# Nanobody recognition of a riboflavin synthase

The target is riboflavin synthase from Candidatus Sysuiplasma superficiale.

Target sequence: MFTGIVEGTATVRSVERRSGSIRLSVGFGKGRIASIGDSIALNGVCLTAVNCRPGMVSFDVVPETLRRTNLGELKKGDAVNFERSMKSSDLIGGHIVAGHIDGTGRIVSVGRDGGSVRMVISVPPEIGEMISDKGFVAVDGASLTPAEVSRSGFTIYLIPQTLERTVFKERRKGDLVNIEVDIFAKYVKKFVEGRLKGR

Starting nanobody, numbered sequentially along the chain: QVQLVESGGGLVQAGGSLRLSCAASGYTGSIVYVGWFRQAPGKEREGVAAMLPLFRANLYADSVKGRFTISRDKGKNTVYLQMDSLKPEDTATYYCAADFLIGGRIDADHWGQGTQVTVSS

A model of the two together, with the target as the first chain:
Amino acid sequence: MFTGIVEGTATVRSVERRSGSIRLSVGFGKGRIASIGDSIALNGVCLTAVNCRPGMVSFDVVPETLRRTNLGELKKGDAVNFERSMKSSDLIGGHIVAGHIDGTGRIVSVGRDGGSVRMVISVPPEIGEMISDKGFVAVDGASLTPAEVSRSGFTIYLIPQTLERTVFKERRKGDLVNIEVDIFAKYVKKFVEGRLKGR
Amino acid sequence: QVQLVESGGGLVQAGGSLRLSCAASGYTGSIVYVGWFRQAPGKEREGVAAMLPLFRANLYADSVKGRFTISRDKGKNTVYLQMDSLKPEDTATYYCAADFLIGGRIDADHWGQGTQVTVSS
Repeated sequence: MFTGIVEGTATVRSVERRSGSIRLSVGFGKGRIASIGDSIALNGVCLTAVNCRPGMVSFDVVPETLRRTNLGELKKGDAVNFERSMKSSDLIGGHIVAGHIDGTGRIVSVGRDGGSVRMVISVPPEIGEMISDKGFVAVDGASLTPAEVSRSGFTIYLIPQTLERTVFKERRKGDLVNIEVDIFAKYVKKFVEGRLKGR
Repeated sequence: QVQLVESGGGLVQAGGSLRLSCAASGYTGSIVYVGWFRQAPGKEREGVAAMLPLFRANLYADSVKGRFTISRDKGKNTVYLQMDSLKPEDTATYYCAADFLIGGRIDADHWGQGTQVTVSS
């Protein structure tokens, strides 16, 4: 579980193909970031550390994750948002984030709005119907308050601190972003529809 | 592995009460979501009541609000459905379903085998 309070950005060091999956190695700078078996969210995707060296962690990424997220587009030198998994006693600063991406959105507009950046994101209607301007959405693992919500998209406003700490300083029109809807909204939908996946 | 076992079903007259229990075993994690669902013969399965402990929130179907109460025994992995003022239309098989948080990951879509509730007029 995560909070959507992005700790910073990390850099892709290598992408190595392994029998239909990839081994993704990511640089975090100096020091120890994680132990083998720890969960780290990269652009909001929950991954397990399989190799750890000073300043670098490796993850195995399955083909399903590559197809459903923007991790499938990563190349050496690319930046990713990261967040380490919270402990059960942690206080929640953003919202509850599972690290299970619901799908991707596409940035259709980027502009300035005073001291902030205004970014419009298009999404498939099945995702858009679960987004509320009264709640949160995780975009590339960052907990944000959506505005101007419709079934086809929403707007986010990014303050300078958020831009500095995240990949959003580099995001442009046409870029894919990972979307996780509020986990509370997912469970309300499951309850109302009476459906559970795999049953 | 994980097992959900419902109990407390049976035959009761209209206006009566039953308490269903859902006992979880085979996991040491936390409950993210636990719900009661029901299915009458020839009908689609519907949500009855659910608990989201992390949000301190309970959900109820409109048809059961004020009559049914979901609760949890904090000392045990047991969830209850108190069903009061029962009506013949409450007759169904009642299923418990849960999602768990284990090691920072959601382990989803666990279902019990169901318990029969029959409300006679």

None of these binders has been made or assayed, and every structure and binding effect is a computed prediction.

## CDR2 and the arms of CDR3

Step 1 makes two substitutions in the starting nanobody, which serves as the template: Leu59Lys and Asp109Glu. Leu59, in CDR2, rests on target Val188 and Phe191, while Asp109, in CDR3, forms a salt bridge with target Lys190 and lies against Leu196 and Lys197. Introduced into this binder, the pair is a predicted setback for binding and is dropped. No reliable binding arrangement emerges. A charged lysine on a hydrophobic patch is a plausible cause, but the longer acid may also contribute.

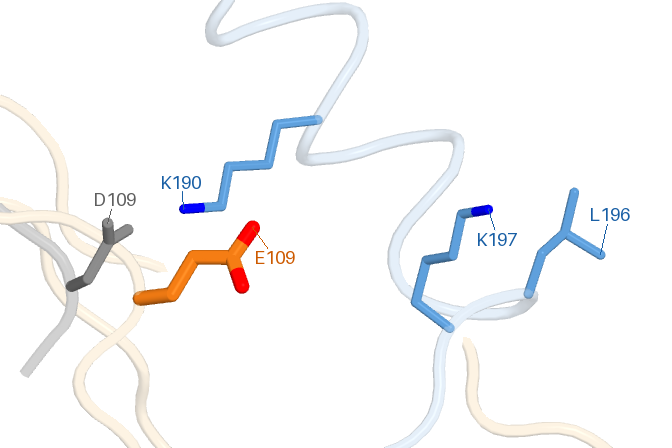
Asp109Glu beside target Lys190, Leu196 and Lys197, with the old side chain in gray, the new one in orange and target residues in blue. Here and below, any dashes link polar atoms that lie close in one sampled model; a bond that most other predictions lack is treated as absent in the text.

Step 2, Leu101Glu, replaces a CDR3 leucine that touches target Met1. Given this substitution, the model would expect essentially unaltered binding, so the template stays. The glutamate still meets Met1, although binder Asp109 loses touch with target Lys197. In this setting, the contact does not seem to require a hydrophobic residue.

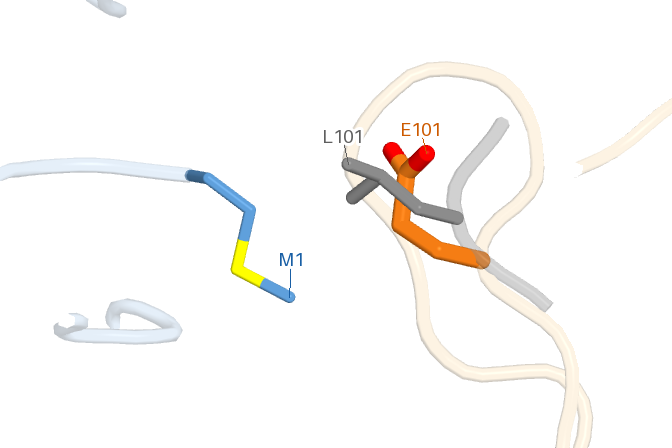
Leu101Glu beside target Met1.

Step 3 is Ile106Asp, at a CDR3 residue that only grazes target Ala98, His100, Ile183 and Tyr187. Following the substitution, the complex is predicted to show much the same binding, and isoleucine is retained. The aspartate forms a salt bridge with target Lys186, and binder Leu54 reaches target Met1. The new ion pair may do little more than repay the cost of taking two charges out of water.

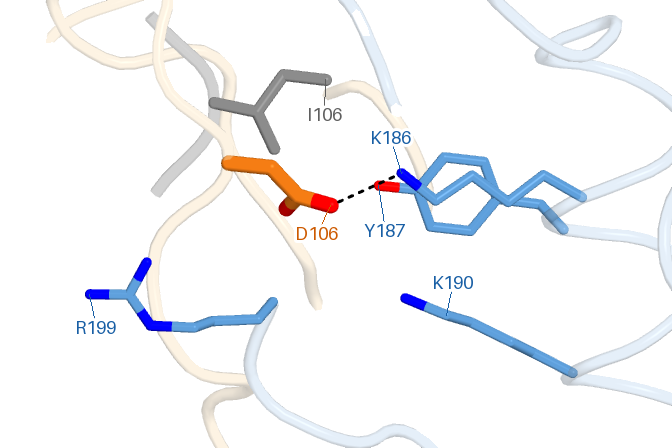
Ile106Asp with target Lys186, Tyr187, Lys190 and Arg199, the old binder overlaid on the new pose.

Step 4 combines Ala57Thr and Arg105Val. Ala57, in CDR2, touches target Phe184, and Arg105, in CDR3, hydrogen-bonds to target Thr48. Together, the substitutions bring a large predicted improvement in binding, and this design becomes the template.

Thr57 has no persistent contact, whereas Val105 settles against target Thr65 and Arg68. Binder Leu54 trades target Ile96 for Met1 and Ala98, and binder Leu101 moves from target Met1 to His100. A compact, nonpolar residue may let CDR3 seat itself against the helix bearing Thr65 and Arg68, where an arginine would face a like charge. Neither substitution is tried alone, however, so the credit cannot be divided.

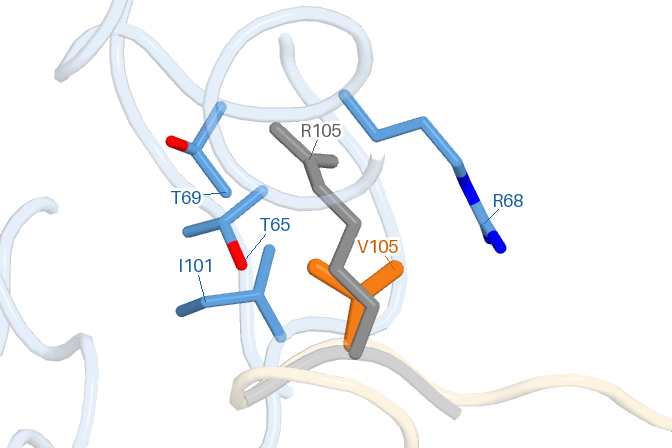
Arg105Val with target Thr65, Arg68, Thr69 and Ile101, the old binder overlaid on the new pose.

## CDR1 and the CDR3 contact surface

Step 5, Val34Ile, alters a CDR1 residue with no lasting hold on the target. Given this substitution, the model would expect diminished binding, and valine stays. Isoleucine makes no steady contact either, so the interface offers no explanation. The extra carbon may disturb the nanobody's own packing.

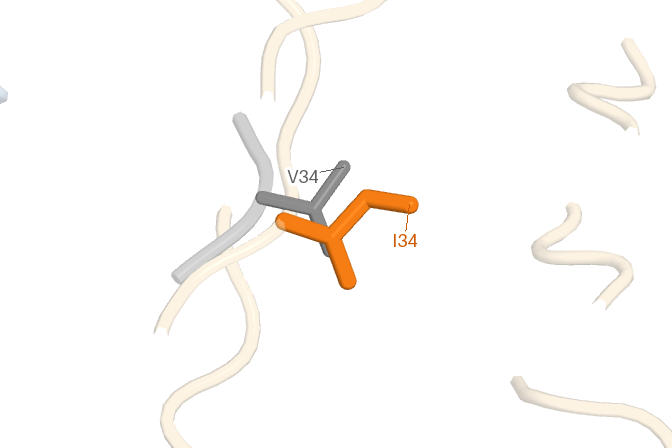
Val34Ile, with no target residue near enough to be drawn.

Step 6, Val105Glu, replaces the binder valine lying against target Thr65 and Arg68. Following the substitution, the complex is predicted to show severely impaired binding, and the template is unchanged. The glutamate finds no stable partner, even in Arg68, and the binder shifts. Its Leu54 leaves target Ala98, its Leu101 returns from His100 to Met1, and its Gly103 loses a backbone hydrogen bond to Thr65. The site appears to value close nonpolar packing above a complementary charge.

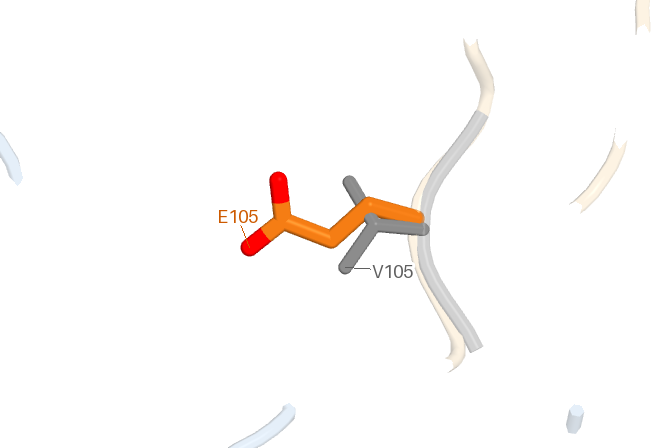
Val105Glu, the old binder overlaid on the new pose, with no target residue near enough to be drawn.

Step 7 is Asp99Glu. This CDR3 aspartate lies against target Tyr187, hydrogen-bonds to it and forms a salt bridge with Lys190. Introduced into this binder, the longer acid is a predicted setback and is not kept. Glutamate preserves all these interactions and adds a salt bridge to target Lys186, so the contacts alone do not account for the loss. Its extra methylene may strain the geometry or cost more flexibility on binding.

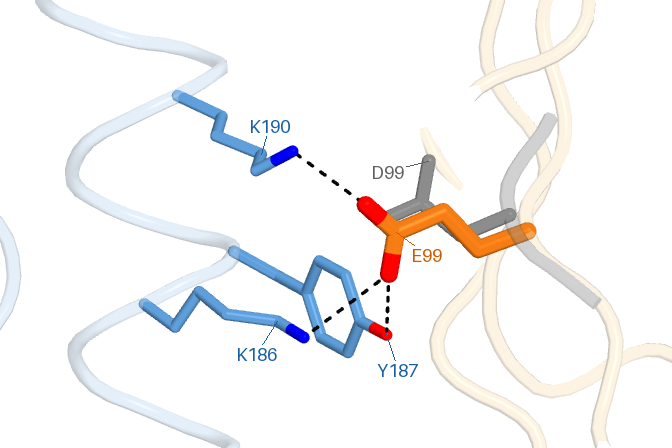
Asp99Glu with target Lys186, Tyr187 and Lys190.

Step 8 is Ile106Val. In the current template, Ile106 rests on target His100, and its backbone hydrogen-bonds to Arg68 and to the backbone of Ile101. Given this substitution, the model would expect improved binding, and the variant becomes the template. Valine makes the same contacts, which leaves the cause uncertain. It keeps the β-branching that suits an extended backbone, and its smaller size may ease the fit beside the target strand.

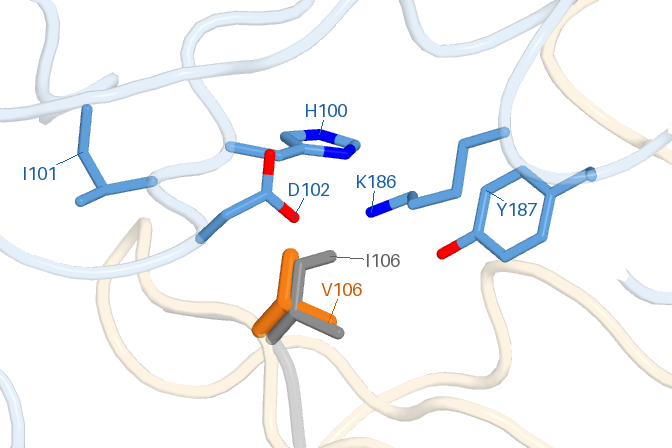
Ile106Val with target His100, Ile101, Asp102, Lys186 and Tyr187.

Step 9, Gly103Tyr, adds a ring to a CDR3 residue whose backbone hydrogen-bonds to target Thr65. Following the substitution, the complex is predicted to bind far more weakly, so glycine remains. The hydrogen bond survives, and the tyrosine even gains contact with target Val62. The penalty may therefore lie within the loop, which could need a backbone conformation or a tight clearance that glycine allows.

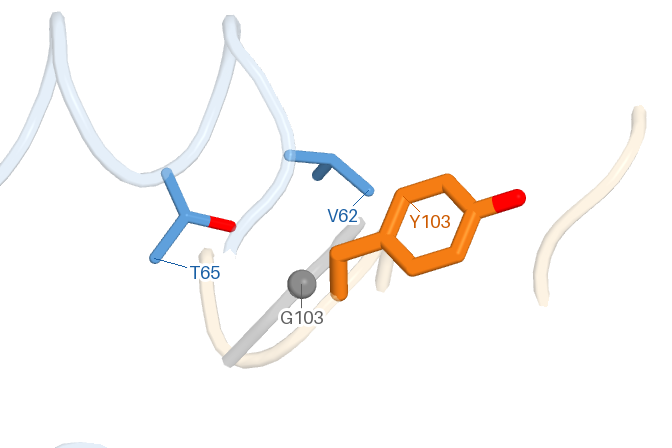
Gly103Tyr with target Val62 and Thr65.

## The hydrophobic face of the target helix

Step 10 pairs Phe55Val with Gly103Leu. Phe55, in CDR2, covers target Ile96, Ile183 and Phe184, and Gly103 makes its backbone bond to Thr65. Introduced together, they are a major predicted setback and are discarded. Val55 reaches only Ile96. Leu103 keeps the backbone bond and touches target Val62, as tyrosine does, while binder Ile102 loses target Glu64. Both the reduced hydrophobic cover and the loss of glycine could contribute.

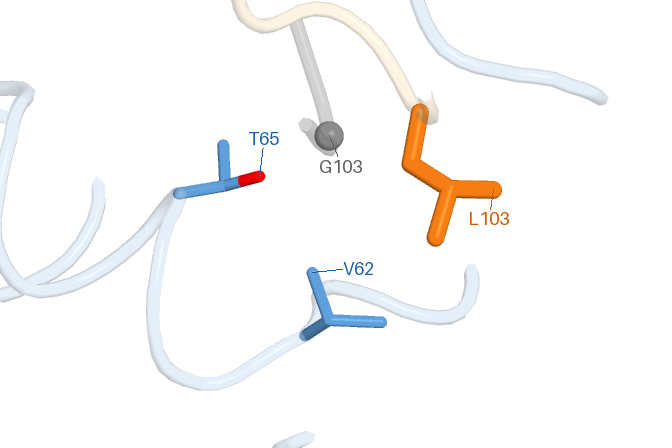
Gly103Leu with target Val62 and Thr65.

Step 11 combines Tyr33Ile and Leu59Ile. Tyr33, in CDR1, lies against target Tyr187, and Leu59 against Val188 and Phe191. Given this pair, the model would expect greatly diminished binding, and the template stands. The binder can no longer be placed with confidence. Both new residues are hydrophobic, which suggests that shape matters here, whether the flat ring at 33, the position of the branch at 59, or both.

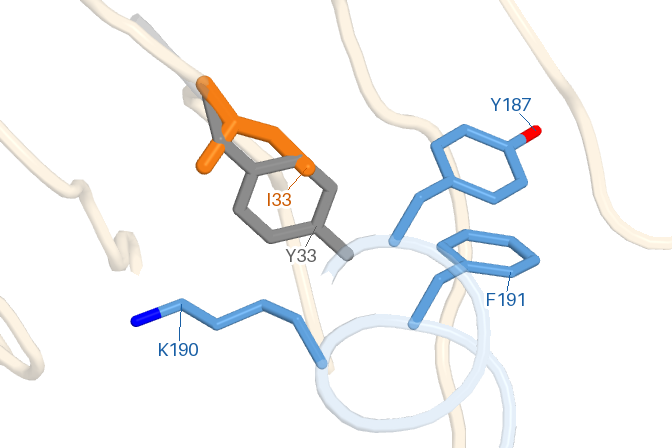
Tyr33Ile with target Tyr187, Lys190 and Phe191.

Step 12, Phe55Tyr, adds a hydroxyl to the binder ring that spans target Ile96, Ile183 and Phe184. Following the substitution, the complex shows impaired binding in the prediction, and phenylalanine is kept. Tyrosine holds Ile183 and Phe184 but loses Ile96. A polar tip is probably poorly accommodated among these nonpolar side chains.

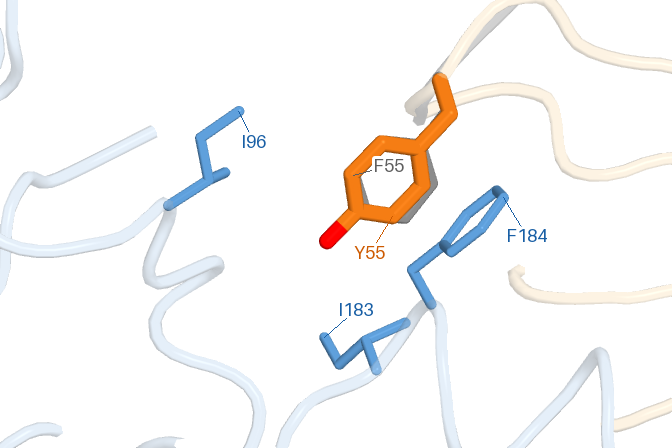
Phe55Tyr with target Ile96, Ile183 and Phe184.

Step 13 makes Phe55Leu and Leu59Met, at the CDR2 residues covering target Ile96, Ile183 and Phe184 on one side and Val188 and Phe191 on the other. Introduced into this binder, the pair is predicted to be about neutral and is not adopted. Leu55 keeps Ile96 and Phe184, and Met59 keeps both of its partners. Binder Val32 gains contact with target Tyr187, while binder Leu52 loses Phe184. These sites seem to accept other sizeable nonpolar residues, at least in this combination.

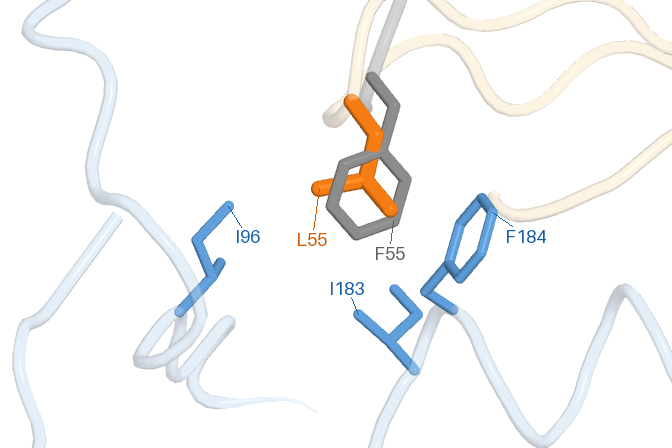
Phe55Leu with target Ile96, Ile183 and Phe184.

## Around target Lys190, Tyr187 and His100

Step 14, Ala108Ser, changes a CDR3 residue that just brushes target Lys190. Given this substitution, the model would expect practically unaltered binding, and alanine stays. Serine is equally peripheral, and its hydroxyl apparently finds nothing useful to do.

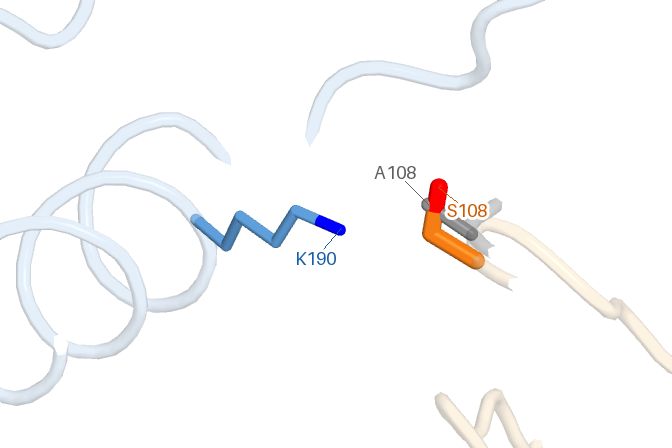
Ala108Ser beside target Lys190.

Step 15, Tyr33Trp, enlarges the binder ring that meets target Tyr187. Following this substitution, the complex is predicted to show badly impaired binding, and tyrosine remains. No dependable arrangement is found. Because the substitution is made alone, it shows that an aromatic ring is not sufficient here. The indole may be too broad, or the tyrosine hydroxyl may be missed.

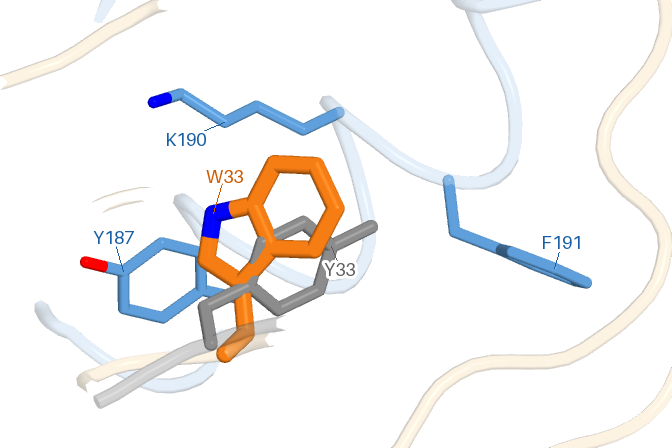
Tyr33Trp with target Tyr187, Lys190 and Phe191, the variant overlaid on the earlier design's pose.

Step 16 revisits Leu101Glu, with the binder leucine now resting on target His100 instead of Met1. Introduced into this binder, it is a predicted improvement and is carried into the template. Glutamate keeps the His100 contact, while binder Ile102 loses target Glu64 and binder Val105 loses Thr65. No new bond explains the gain, though an acid may suit the polar histidine environment better than leucine does. The contrast with step 2 shows that a substitution's effect can depend on the rest of the design.

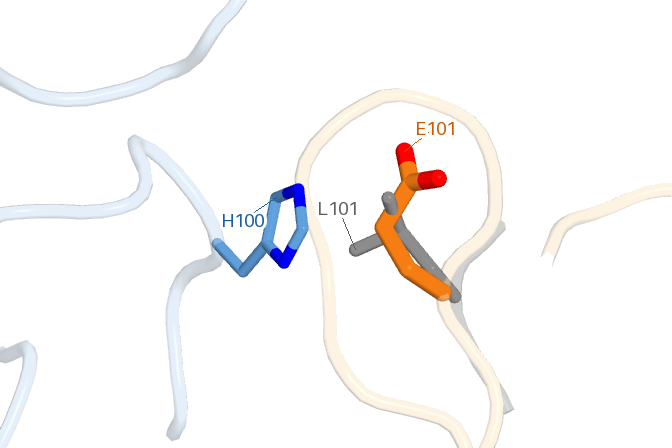
Leu101Glu beside target His100.

Step 17 combines Tyr33Trp with Gly104Phe. Tyr33 meets target Tyr187, and Gly104, in CDR3, makes a backbone hydrogen bond with the backbone of target Ile101. Given this pair, the model would expect sharply diminished binding, and it is set aside. The binder's placement is again uncertain. Tyr33Trp does this by itself, so little can be concluded about phenylalanine at 104.

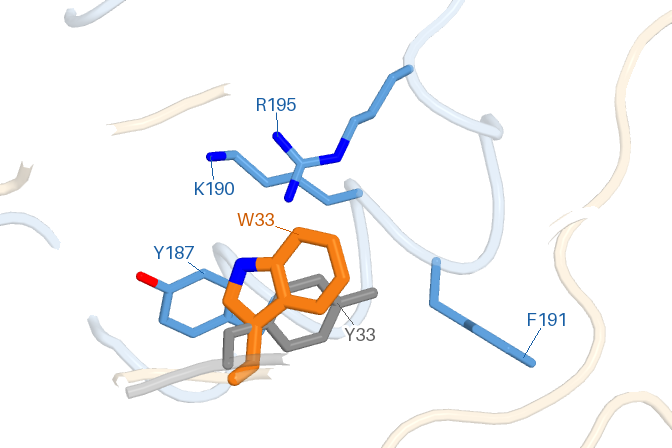
Tyr33Trp with target Tyr187, Lys190, Phe191 and Arg195, the variant overlaid on the earlier design's pose.

## What the target wants from a binder

The best design is the template from step 16, carrying Ala57Thr, Leu101Glu, Arg105Val and Ile106Val. Its interface is modelled with confidence, and it is predicted to bind far better than the starting nanobody.

Final sequence: QVQLVESGGGLVQAGGSLRLSCAASGYTGSIVYVGWFRQAPGKEREGVAAMLPLFRTNLYADSVKGRFTISRDKGKNTVYLQMDSLKPEDTATYYCAADFEIGGVVDADHWGQGTQVTVSS

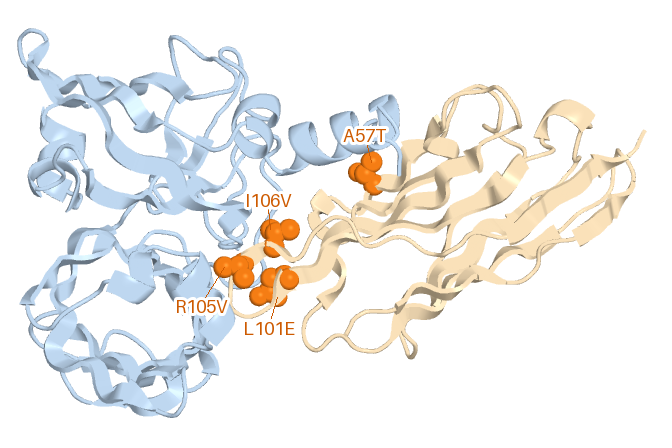
The whole final complex, with the target in pale blue, the binder in pale orange and the side chains that differ from the start as orange spheres.

The predictions favor nonpolar cover for target Ile183, Phe184, Tyr187, Val188 and Phe191 and the neighboring Ile96. Binder Phe37, Ala50, Leu52, Phe55 and Leu59 supply it, with leucine at 55 and methionine at 59 tolerated as a pair. Target Tyr187 is best served by tyrosine at binder position 33 and a short acid at 99, and Asp99 and Asp109 both pair with target Lys190. Framework Arg45 and Trp111 meet the target's C-terminal tail, although neither is varied.

In CDR3, the predictions favor a compact segment whose backbone bonds to target Thr65, Arg68 and Ile101. The preferred binder residues are glycine at 103, valine at 105 and 106 and, in that setting, glutamate at 101 beside target His100.

They disfavor tryptophan at binder position 33, isoleucine at 34, tyrosine at 55, bulk at 103 and glutamate at 99 or 105. Lysine and isoleucine at 59 are suspect, but each is tried only alongside another substitution. Added salt bridges to target Lys186 bring no predicted gain, and the fit of the existing contacts appears to matter more than making new ones.